Designing a helical minibinder against Dps

The site on Dps, the DNA starvation/stationary phase protection protein of a Dehalococcoidia bacterium, posed a problem of mixed chemistry. Its helices presented nonpolar patches among acidic and basic side chains, so a binder had to cover greasy surface without stranding charges. All structures and outcomes here were computed, and none was tested experimentally.

Target sequence: MVTKTEILTAPVGALAAGRRAEIIAELNTNLAYLTDLHVSAKQAHWNVHGPNFVGLHGLFDTITFAARDYADLVAERVLALRGTAHGTIADVASMEEIRPFPTDEHGWEELTRAVRDRLITAAERMRLSATSTDDEQVTQDIYIEVIRGLEKWAWMLEAHLS

Starting binder, 80 residues long: GMSEEKLKELIEMVEKSIKEDKKKIRRYKKEINDPDASSDEKKWARKLYKLDERQLKSDKAFLKLLKKELKAQQEERKRS

In silico complex, binder last:
């Protein structure tokens, strides 16, 4: 049986295997936040009542697709570093830091807050990862670009609230 | 609905995002063509270039929607 350690000891650029494993673990944590965001924004998209003006309904769907794109980049980077991506519903559900989404909610204001808060949480979590990843700059570039997108969507949702 | 003031603020934020999208697209296009960039760097620059192209397209579509709504609100105000 090939162990996780044996897979991780194969060379990947200049990274030591232990450091690579840490980066992979952070990528997988961020993947879980993005997967949660994806399904939560889609839930909001399906259920939102109220004005469809300036596209809260459409904006939630745009966020849904963006989160999928971000998750793909993060998962593909895990594979490029010779790790295993962990993005199943069970993986997401095991993360105690992710609070329940209001699944019976239809109000545009509460759904906007719920999705905005998840965007902010995901961006803050990923920024911690980005600040500790100076030694793997491709991964850091991915984080920076995803954070820019997450913060943009949060700003757009915030404008609807205030 | 969104006030005219908030709508203008959101339009400005989307316009800023479009500028940043274009800046990143130019950066990644330059890196893709840089003979000194590693194969790995070019591969990921291509992926990020495609991400920013999709974001630019989405931002432009959203901007069009916002400007249409702003014009409608201004026309309604004039009739009042």
């Amino acid at each position: 049986m090939v162990t996780k350690t044996e897979i991780l000891t194969a060379p990947v650029g200049a990274l030591a295997a232990g450091r690579r494993a840490e980066i992979i673990a952070e990528l997988n944590t961020n993947l879980a936040y993005l997967t949660d965001l994806h399904v939560s924004a889609k839930q909001a998209h399906w259920n939102v009542h109220g004005p469809n003006f300036v596209g809260l309904h459409g904006l939630f769907d745009t966020i849904t697709f963006a989160a999928r794109d971000y998750a793909d980049l993060v998962a593909e980077r895990v594979l490029a570093l010779r790790g295993t991506a962990h993005g199943t519903i069970a993986d997401v559900a095991s993360m105690e830091e992710i609070r329940p989404f209001p699944t019976d909610e239809h109000g545009w204001e509460e759904l906007t807050r719920a999705v905005r808060d998840r965007l902010i949480t995901a961006a803050e979590r990923m920024r911690l990862s980005a600040t500790s990843t100076d030694d793997e700059q491709v991964t850091q570039d991915i984080y920076i670009e995803v954070i820019r997108g997450l913060e943009k969507w949060a700003w757009m949702l915030e404008a609807h609230l205030s | 609905g969104m006030s005219e003031e908030k709508l203008k603020e959101l339009i400005e934020m989307v316009e800023k995002s479009i500028k940043e999208d274009k800046k990143k697209i130019r950066r990644y296009k330059k890196e893709i063509n840089d003979p000194d960039a590693s194969s790995d760097e070019k591969k990921w620059a291509r992926k990020l270039y495609k991400l920013d192209e999709r974001q630019l397209k989405s931002d432009k579509a959203f901007l069009k929607l916002l400007k249409k709504e702003l014009k409608a609100q201004q026309e309604e105000r004039k009739r009042s």

Each step mutated the best design so far and was compared with it.

The first step was M13R/L66W. Binder Met13, on the first helix, lay against target Trp155, and Leu66, on the second, against target Val54. The predicted hold tightened, and both mutations were kept. Arg13 stayed on Trp155 while Trp66 reached target Met156, perhaps burying more nonpolar surface.

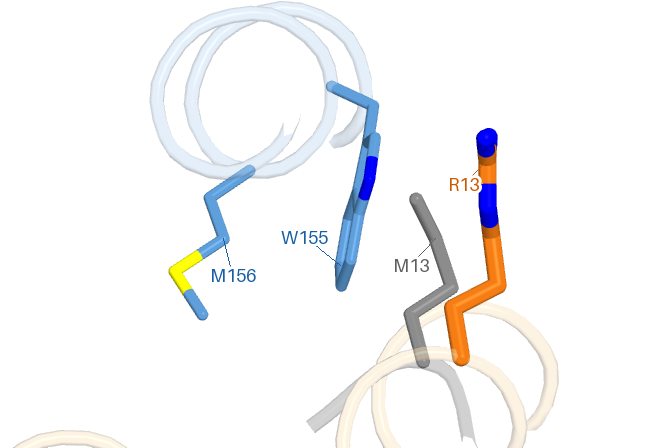
M13R beside target Trp155 and Met156, with the old side chain gray, the new one orange and target residues blue. Throughout, dashed lines are the polar contacts of just the one model drawn; the description keeps to bonds found in a majority of the models.

In K6E/R13E/D40Y/K47R, the outgoing residues had contacted the target's Leu161 backbone, Trp155, Arg77 and Leu73/Glu76, respectively. The set appeared strongly detrimental to predicted binding and was discarded. Glu13 scarcely reached Trp155, Tyr40 reduced a salt bridge to a hydrogen bond, and Arg47 left Leu73. Any of these losses could have contributed.

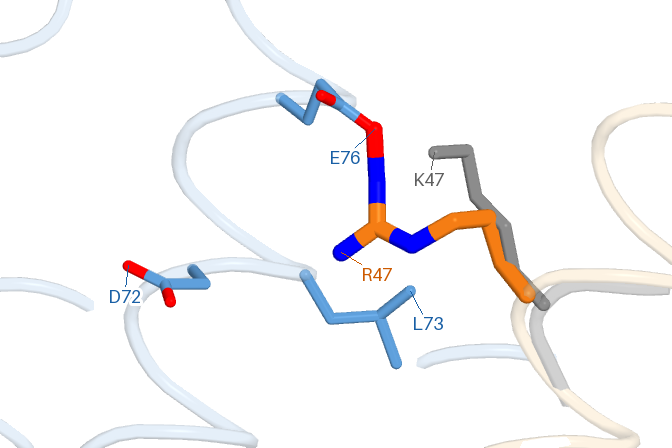
K47R near target Asp72, Leu73 and Glu76.

R13F/E41V/L51I/D52F replaced binder residues that rested on target Trp155, grazed Val138, covered Tyr70 and paired with Arg148, respectively. The variant was expected to attach about as firmly and was not retained. Phe13 spread over target Lys152, Trp155 and Met156, and Ile51 shifted to Asp69 and Leu73. Phe52 gave up its salt bridge but escaped repulsion from target Glu145, possibly an even trade.

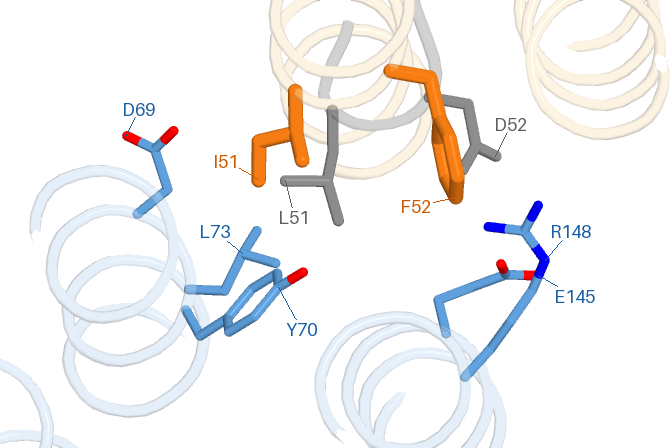
L51I and D52F near target Asp69, Tyr70, Leu73, Glu145 and Arg148.

K6Q/R13F/R27K/W44F altered the binder's contacts with the Leu161 backbone, Trp155 and Asp141, and its large ring among target Leu73, Glu76, Arg77, Val138 and Ile142. It performed better in prediction and became the best design so far. Gln6 bonded to the target's Ala159 backbone, Lys27 lost the Asp141 salt bridge, Phe13 again spread out, and Phe44 added target Ala80. Better ring packing was plausible, although Phe13 had brought no net gain in its earlier combination.

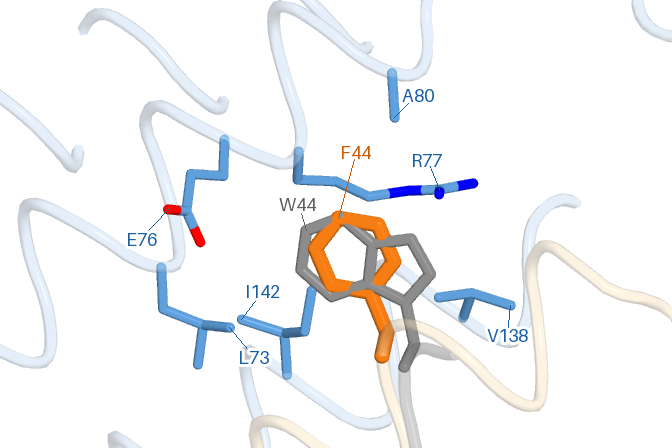
W44F among target Leu73, Glu76, Arg77, Ala80, Val138 and Ile142.

Next came Q6M/K24M/L48M/L51F. Binder Gln6 had bonded to target Ala159, Lys24 and Leu48 had met Glu145, and Leu51 had touched Asp69. The modelled hold loosened sharply, and the set was dropped. Met48 and Phe51 reached target Leu73, but the hydrogen bond at position 6 and the salt bridges of binder Lys24 and Asp40 vanished. Added grease apparently did not compensate.

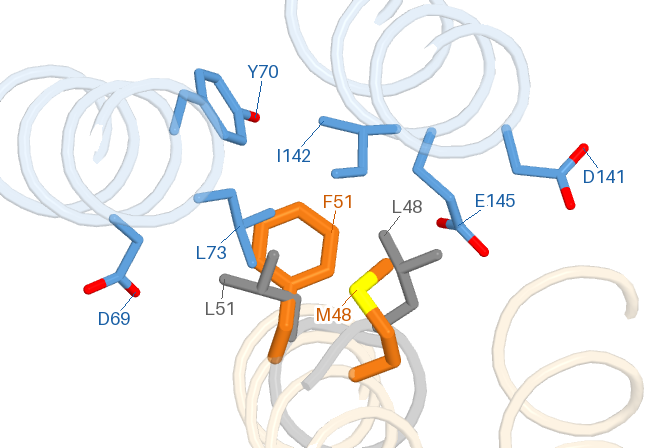
L51F and L48M near target Asp69, Tyr70, Leu73, Ile142 and Glu145.

D40E/S58Q lengthened binder Asp40, which paired with target Arg77, and Ser58, which brushed target Thr62 and Trp153. The pair appeared detrimental to computed binding and was rejected. Glu40 kept the salt bridge and Gln58 settled on Thr62, so the contacts did not explain the decline.

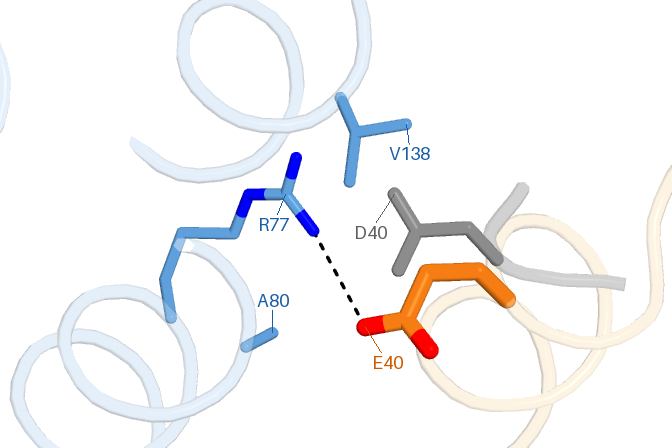
D40E near target Arg77, Ala80 and Val138.

K43Y/R54K changed binder Lys43, which had no stable partner, and Arg54, which paired with target Asp69. The binder was predicted to attach more firmly, and both mutations were carried forward. Lys54 preserved the salt bridge, while Tyr43 lay against target Val2, Thr3, Lys4 and Ile7 and hydrogen-bonded to Glu76. Binder Ser39 and Arg46 also engaged the target's N-terminus, making this new patch the likely source of the gain.

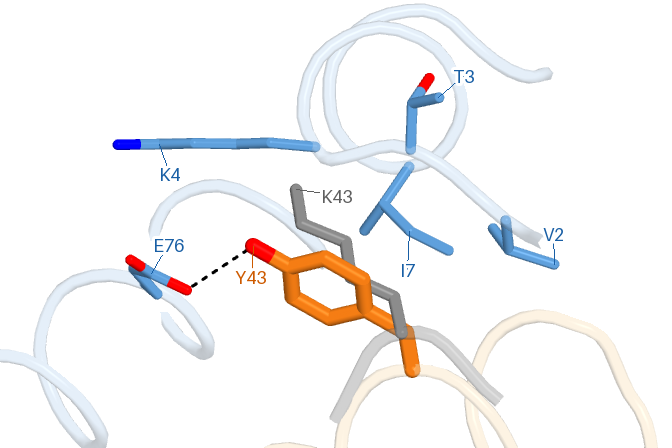
K43Y beside target Val2, Thr3, Lys4, Ile7 and Glu76.

K24A/Y28R concerned two first-helix neighbors of target Glu145: Lys24 formed a salt bridge with it and Tyr28 leaned on it. The variant performed on par in prediction and was set aside. Ala24 lost the bridge, but Arg28 paired with both target Asp141 and Glu145, suggesting that the positive charge could be relocated.

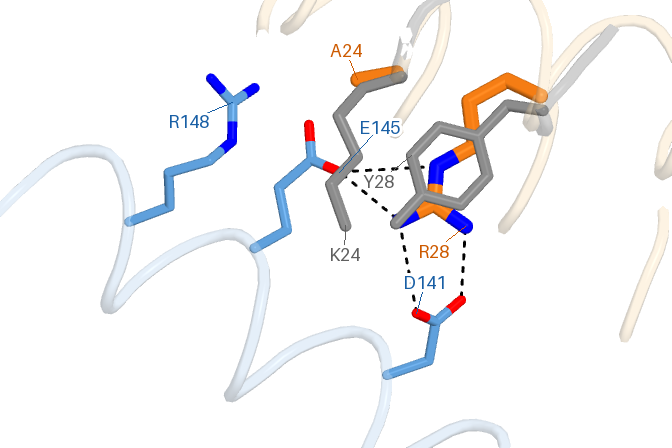
Y28R and K24A near target Asp141, Glu145 and Arg148.

Y28W/R46K enlarged the ring on target Glu145 and replaced an arginine that touched target Met1 and bonded to the Val2 backbone. The predicted hold was essentially unchanged, and neither was kept. Trp28 found no new partner, and Lys46 retained only Met1, so the backbone bond seemed dispensable.

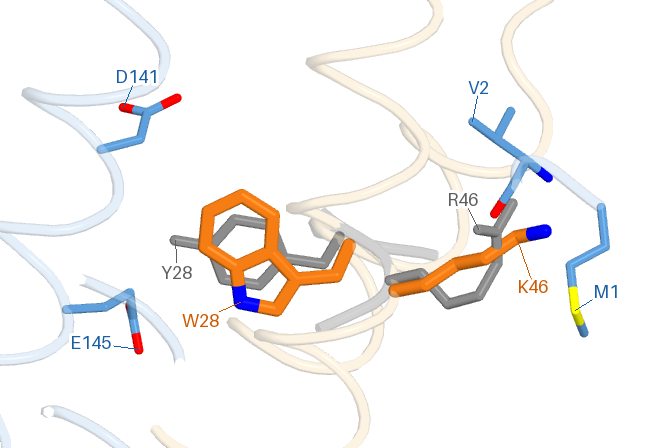
Y28W and R46K with target Met1, Val2, Asp141 and Glu145.

In D21R/L51M/Q55N/L65I, binder Asp21 had paired with target Arg148, Leu51 had covered Asp69 and Tyr70, Gln55 had bonded to Tyr70 and Lys152, and Leu65 had touched Val54. The set appeared severely detrimental to predicted binding and was abandoned. No reliable binding arrangement emerged. Placing arginine opposite Arg148 and shortening the bridging amide were both conceivable causes.

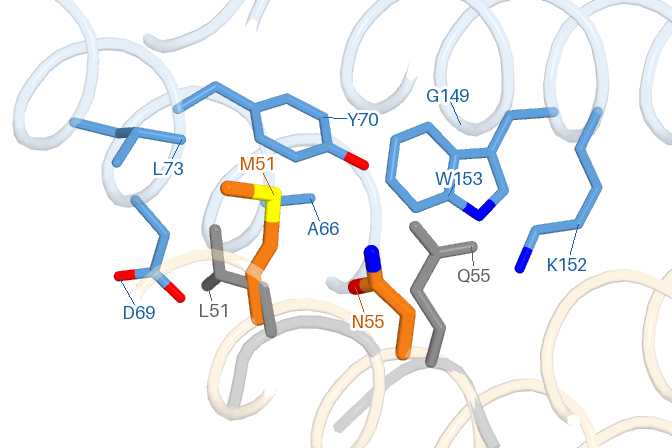
Q55N and L51M laid onto the earlier design's pose, near target Asp69, Tyr70, Lys152 and Trp153.

D40N/R46G removed the charge facing target Arg77 and the side chain at target Met1 and Val2. The variant was expected to attach about equally firmly and was not adopted. Gly46 lost contact, while Asn40 hydrogen-bonded to Arg77 and touched target Ile7. A short neutral amide apparently sufficed there.

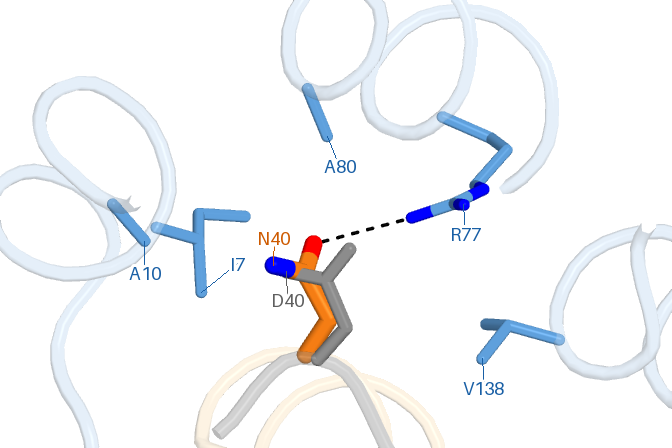
D40N near target Ile7, Arg77 and Ala80.

K24R/F44I replaced the lysine paired with target Glu145 and the ring lodged between target Leu73 and Ile142. It performed worse in prediction and was discarded. Ile44 kept only target Val138 and Ile142, probably underfilling the site. Arg24 still paired with Glu145 but sat near the like charge of target Arg148, which lost its bridge to binder Asp21.

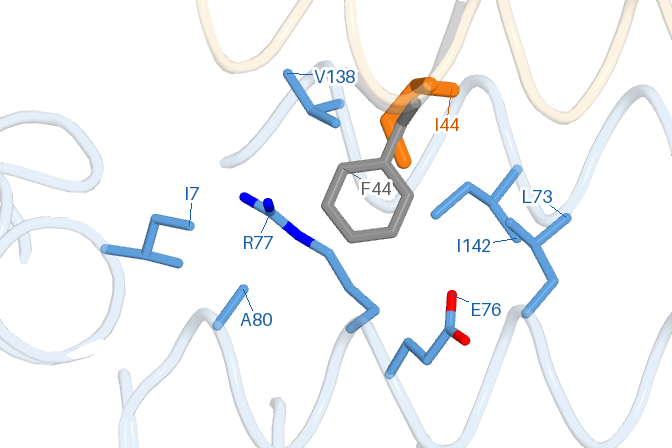
F44I among target Leu73, Glu76, Arg77, Ala80, Val138 and Ile142.

M2L/Y28R/L51I/D52F altered residues facing target Asn52/His160, Glu145, Asp69/Tyr70 and Arg148, respectively. The modelled hold stayed about the same, and the set was not kept. Leu2 and Ile51 preserved their partners. Target Arg148 lost its bridges to binder positions 21 and 52, perhaps offset by Arg28 pairing with target Asp141 and Glu145.

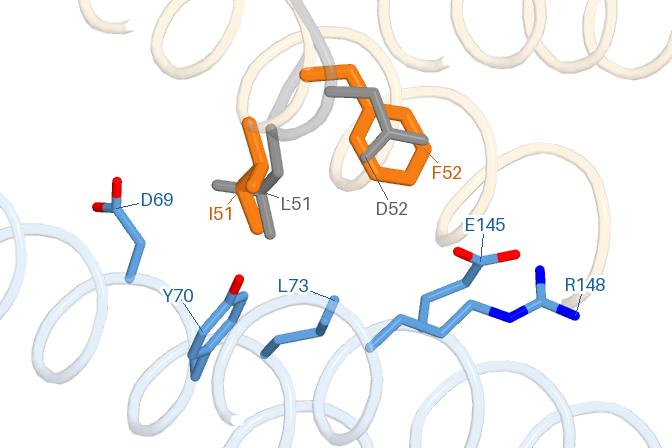
L51I and D52F near target Asp69, Tyr70, Leu73, Glu145 and Arg148.

In L10K/S17D/D52E/F62R, binder Leu10 had covered target Trp155, Met156 and Ala159, Ser17 had grazed Arg148 and Lys152, Asp52 had paired with Arg148, and Phe62 had rested on Gly58 and Leu59. The combination appeared highly detrimental to computed binding and was dropped. Asp17 and Glu52 both paired with Arg148, but Lys10 kept only Trp155 and Arg62 moved onto Met156. Charging this nonpolar patch was the likely cost.

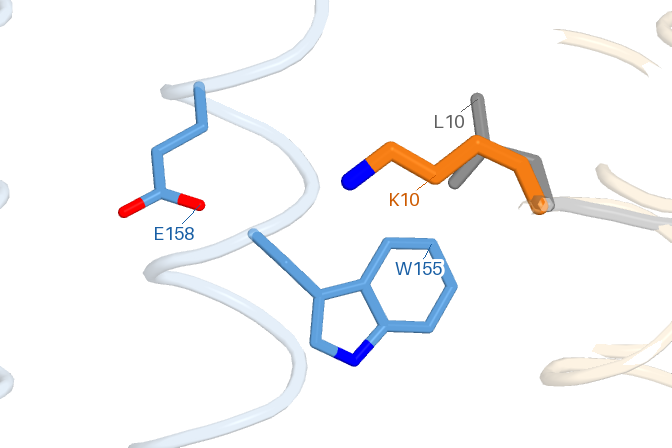
L10K near target Trp155 and Glu158, with the old binder laid onto the new pose.

D59S/F62L shrank the aspartate paired with target Lys152 and the ring on target Gly58 and Leu59. The variant was predicted to attach with similar firmness and was set aside. Leu62 met target Leu59 and Thr62, while binder Asp21 took over the Lys152 salt bridge, which may have covered the loss.

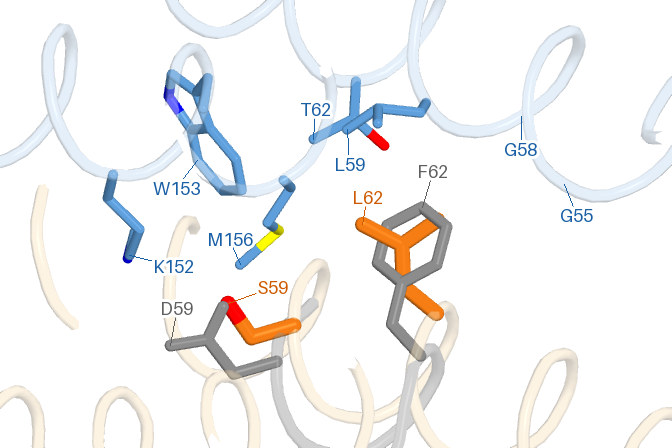
F62L and D59S near target Gly58, Leu59, Thr62, Lys152, Trp153 and Met156.

G1I/M2E/D21G/D59Q changed the binder's N-terminus, beside target Pro51, Asn52 and His160, and the aspartates paired with target Arg148 and Lys152. It performed far worse in prediction and was rejected. The complex could not be placed with confidence. Removing both acids may have left no substitute, and glycine could also have destabilized the first helix.

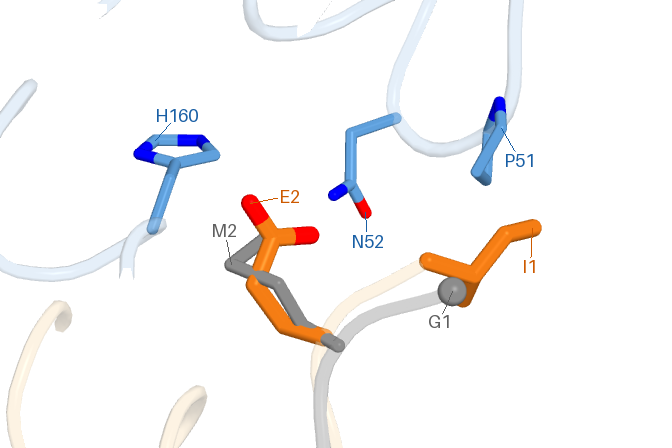
M2E and G1I laid onto the earlier design's pose, near target Pro51, Asn52 and His160.

Y28F/R46Q removed the hydroxyl from the ring on target Glu145 and the charge beside target Met1 and Val2. The predicted hold was about the same, and neither was adopted. Phe28 stayed on Glu145 and Gln46 maintained the Val2 backbone bond, suggesting that neither feature was needed.

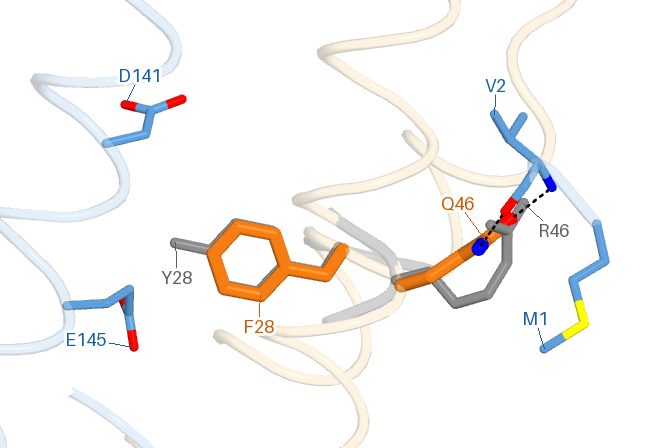
R46Q and Y28F with target Met1, Val2, Asp141 and Glu145.

The best design overall combined K6Q/M13F/R27K/K43Y/W44F/R54K/L66W. It was predicted to bind far better than the starting design, with a confidently modelled interface.

Final sequence: GMSEEQLKELIEFVEKSIKEDKKKIRKYKKEINDPDASSDEKYFARKLYKLDEKQLKSDKAFLKLWKKELKAQQEERKRS

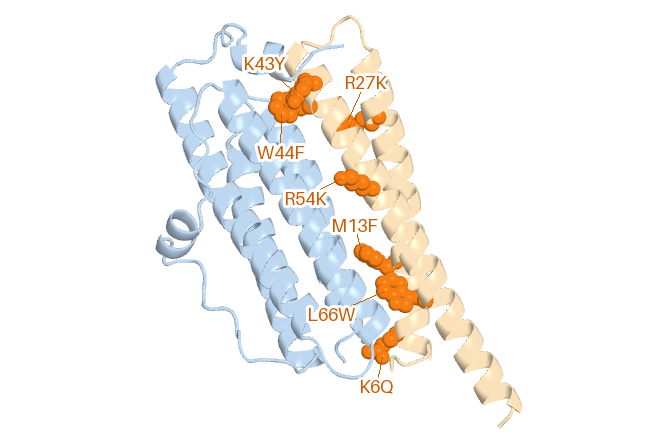
The whole final complex, with the target pale blue, the binder pale orange and side chains differing from the start as orange spheres.

Although mutations were never tried singly, the predictions favored nonpolar coverage in three places. Binder Leu10, Phe13, Phe62 and Trp66 covered the region around target Leu59, Trp155 and Met156. A ring at binder position 44 filled the site between target Leu73 and Ile142, and Tyr43 engaged the target's N-terminus and Glu76.

Around these, the favored design matched charges: binder acids at 21, 52 and 59 faced target Arg148 and Lys152, a positive side chain at 24 or 28 faced Glu145, and Lys47 and Lys54 faced Glu76 and Asp69. Binder Gln55 linked target Tyr70 and Lys152. Position 40 suited a short aspartate or asparagine, whereas 28 and 46 were permissive. The predictions argued against combinations that charged positions 10 and 62, made 13 acidic, removed the ring at 44, replaced Asp21, or traded several polar bonds for nonpolar bulk.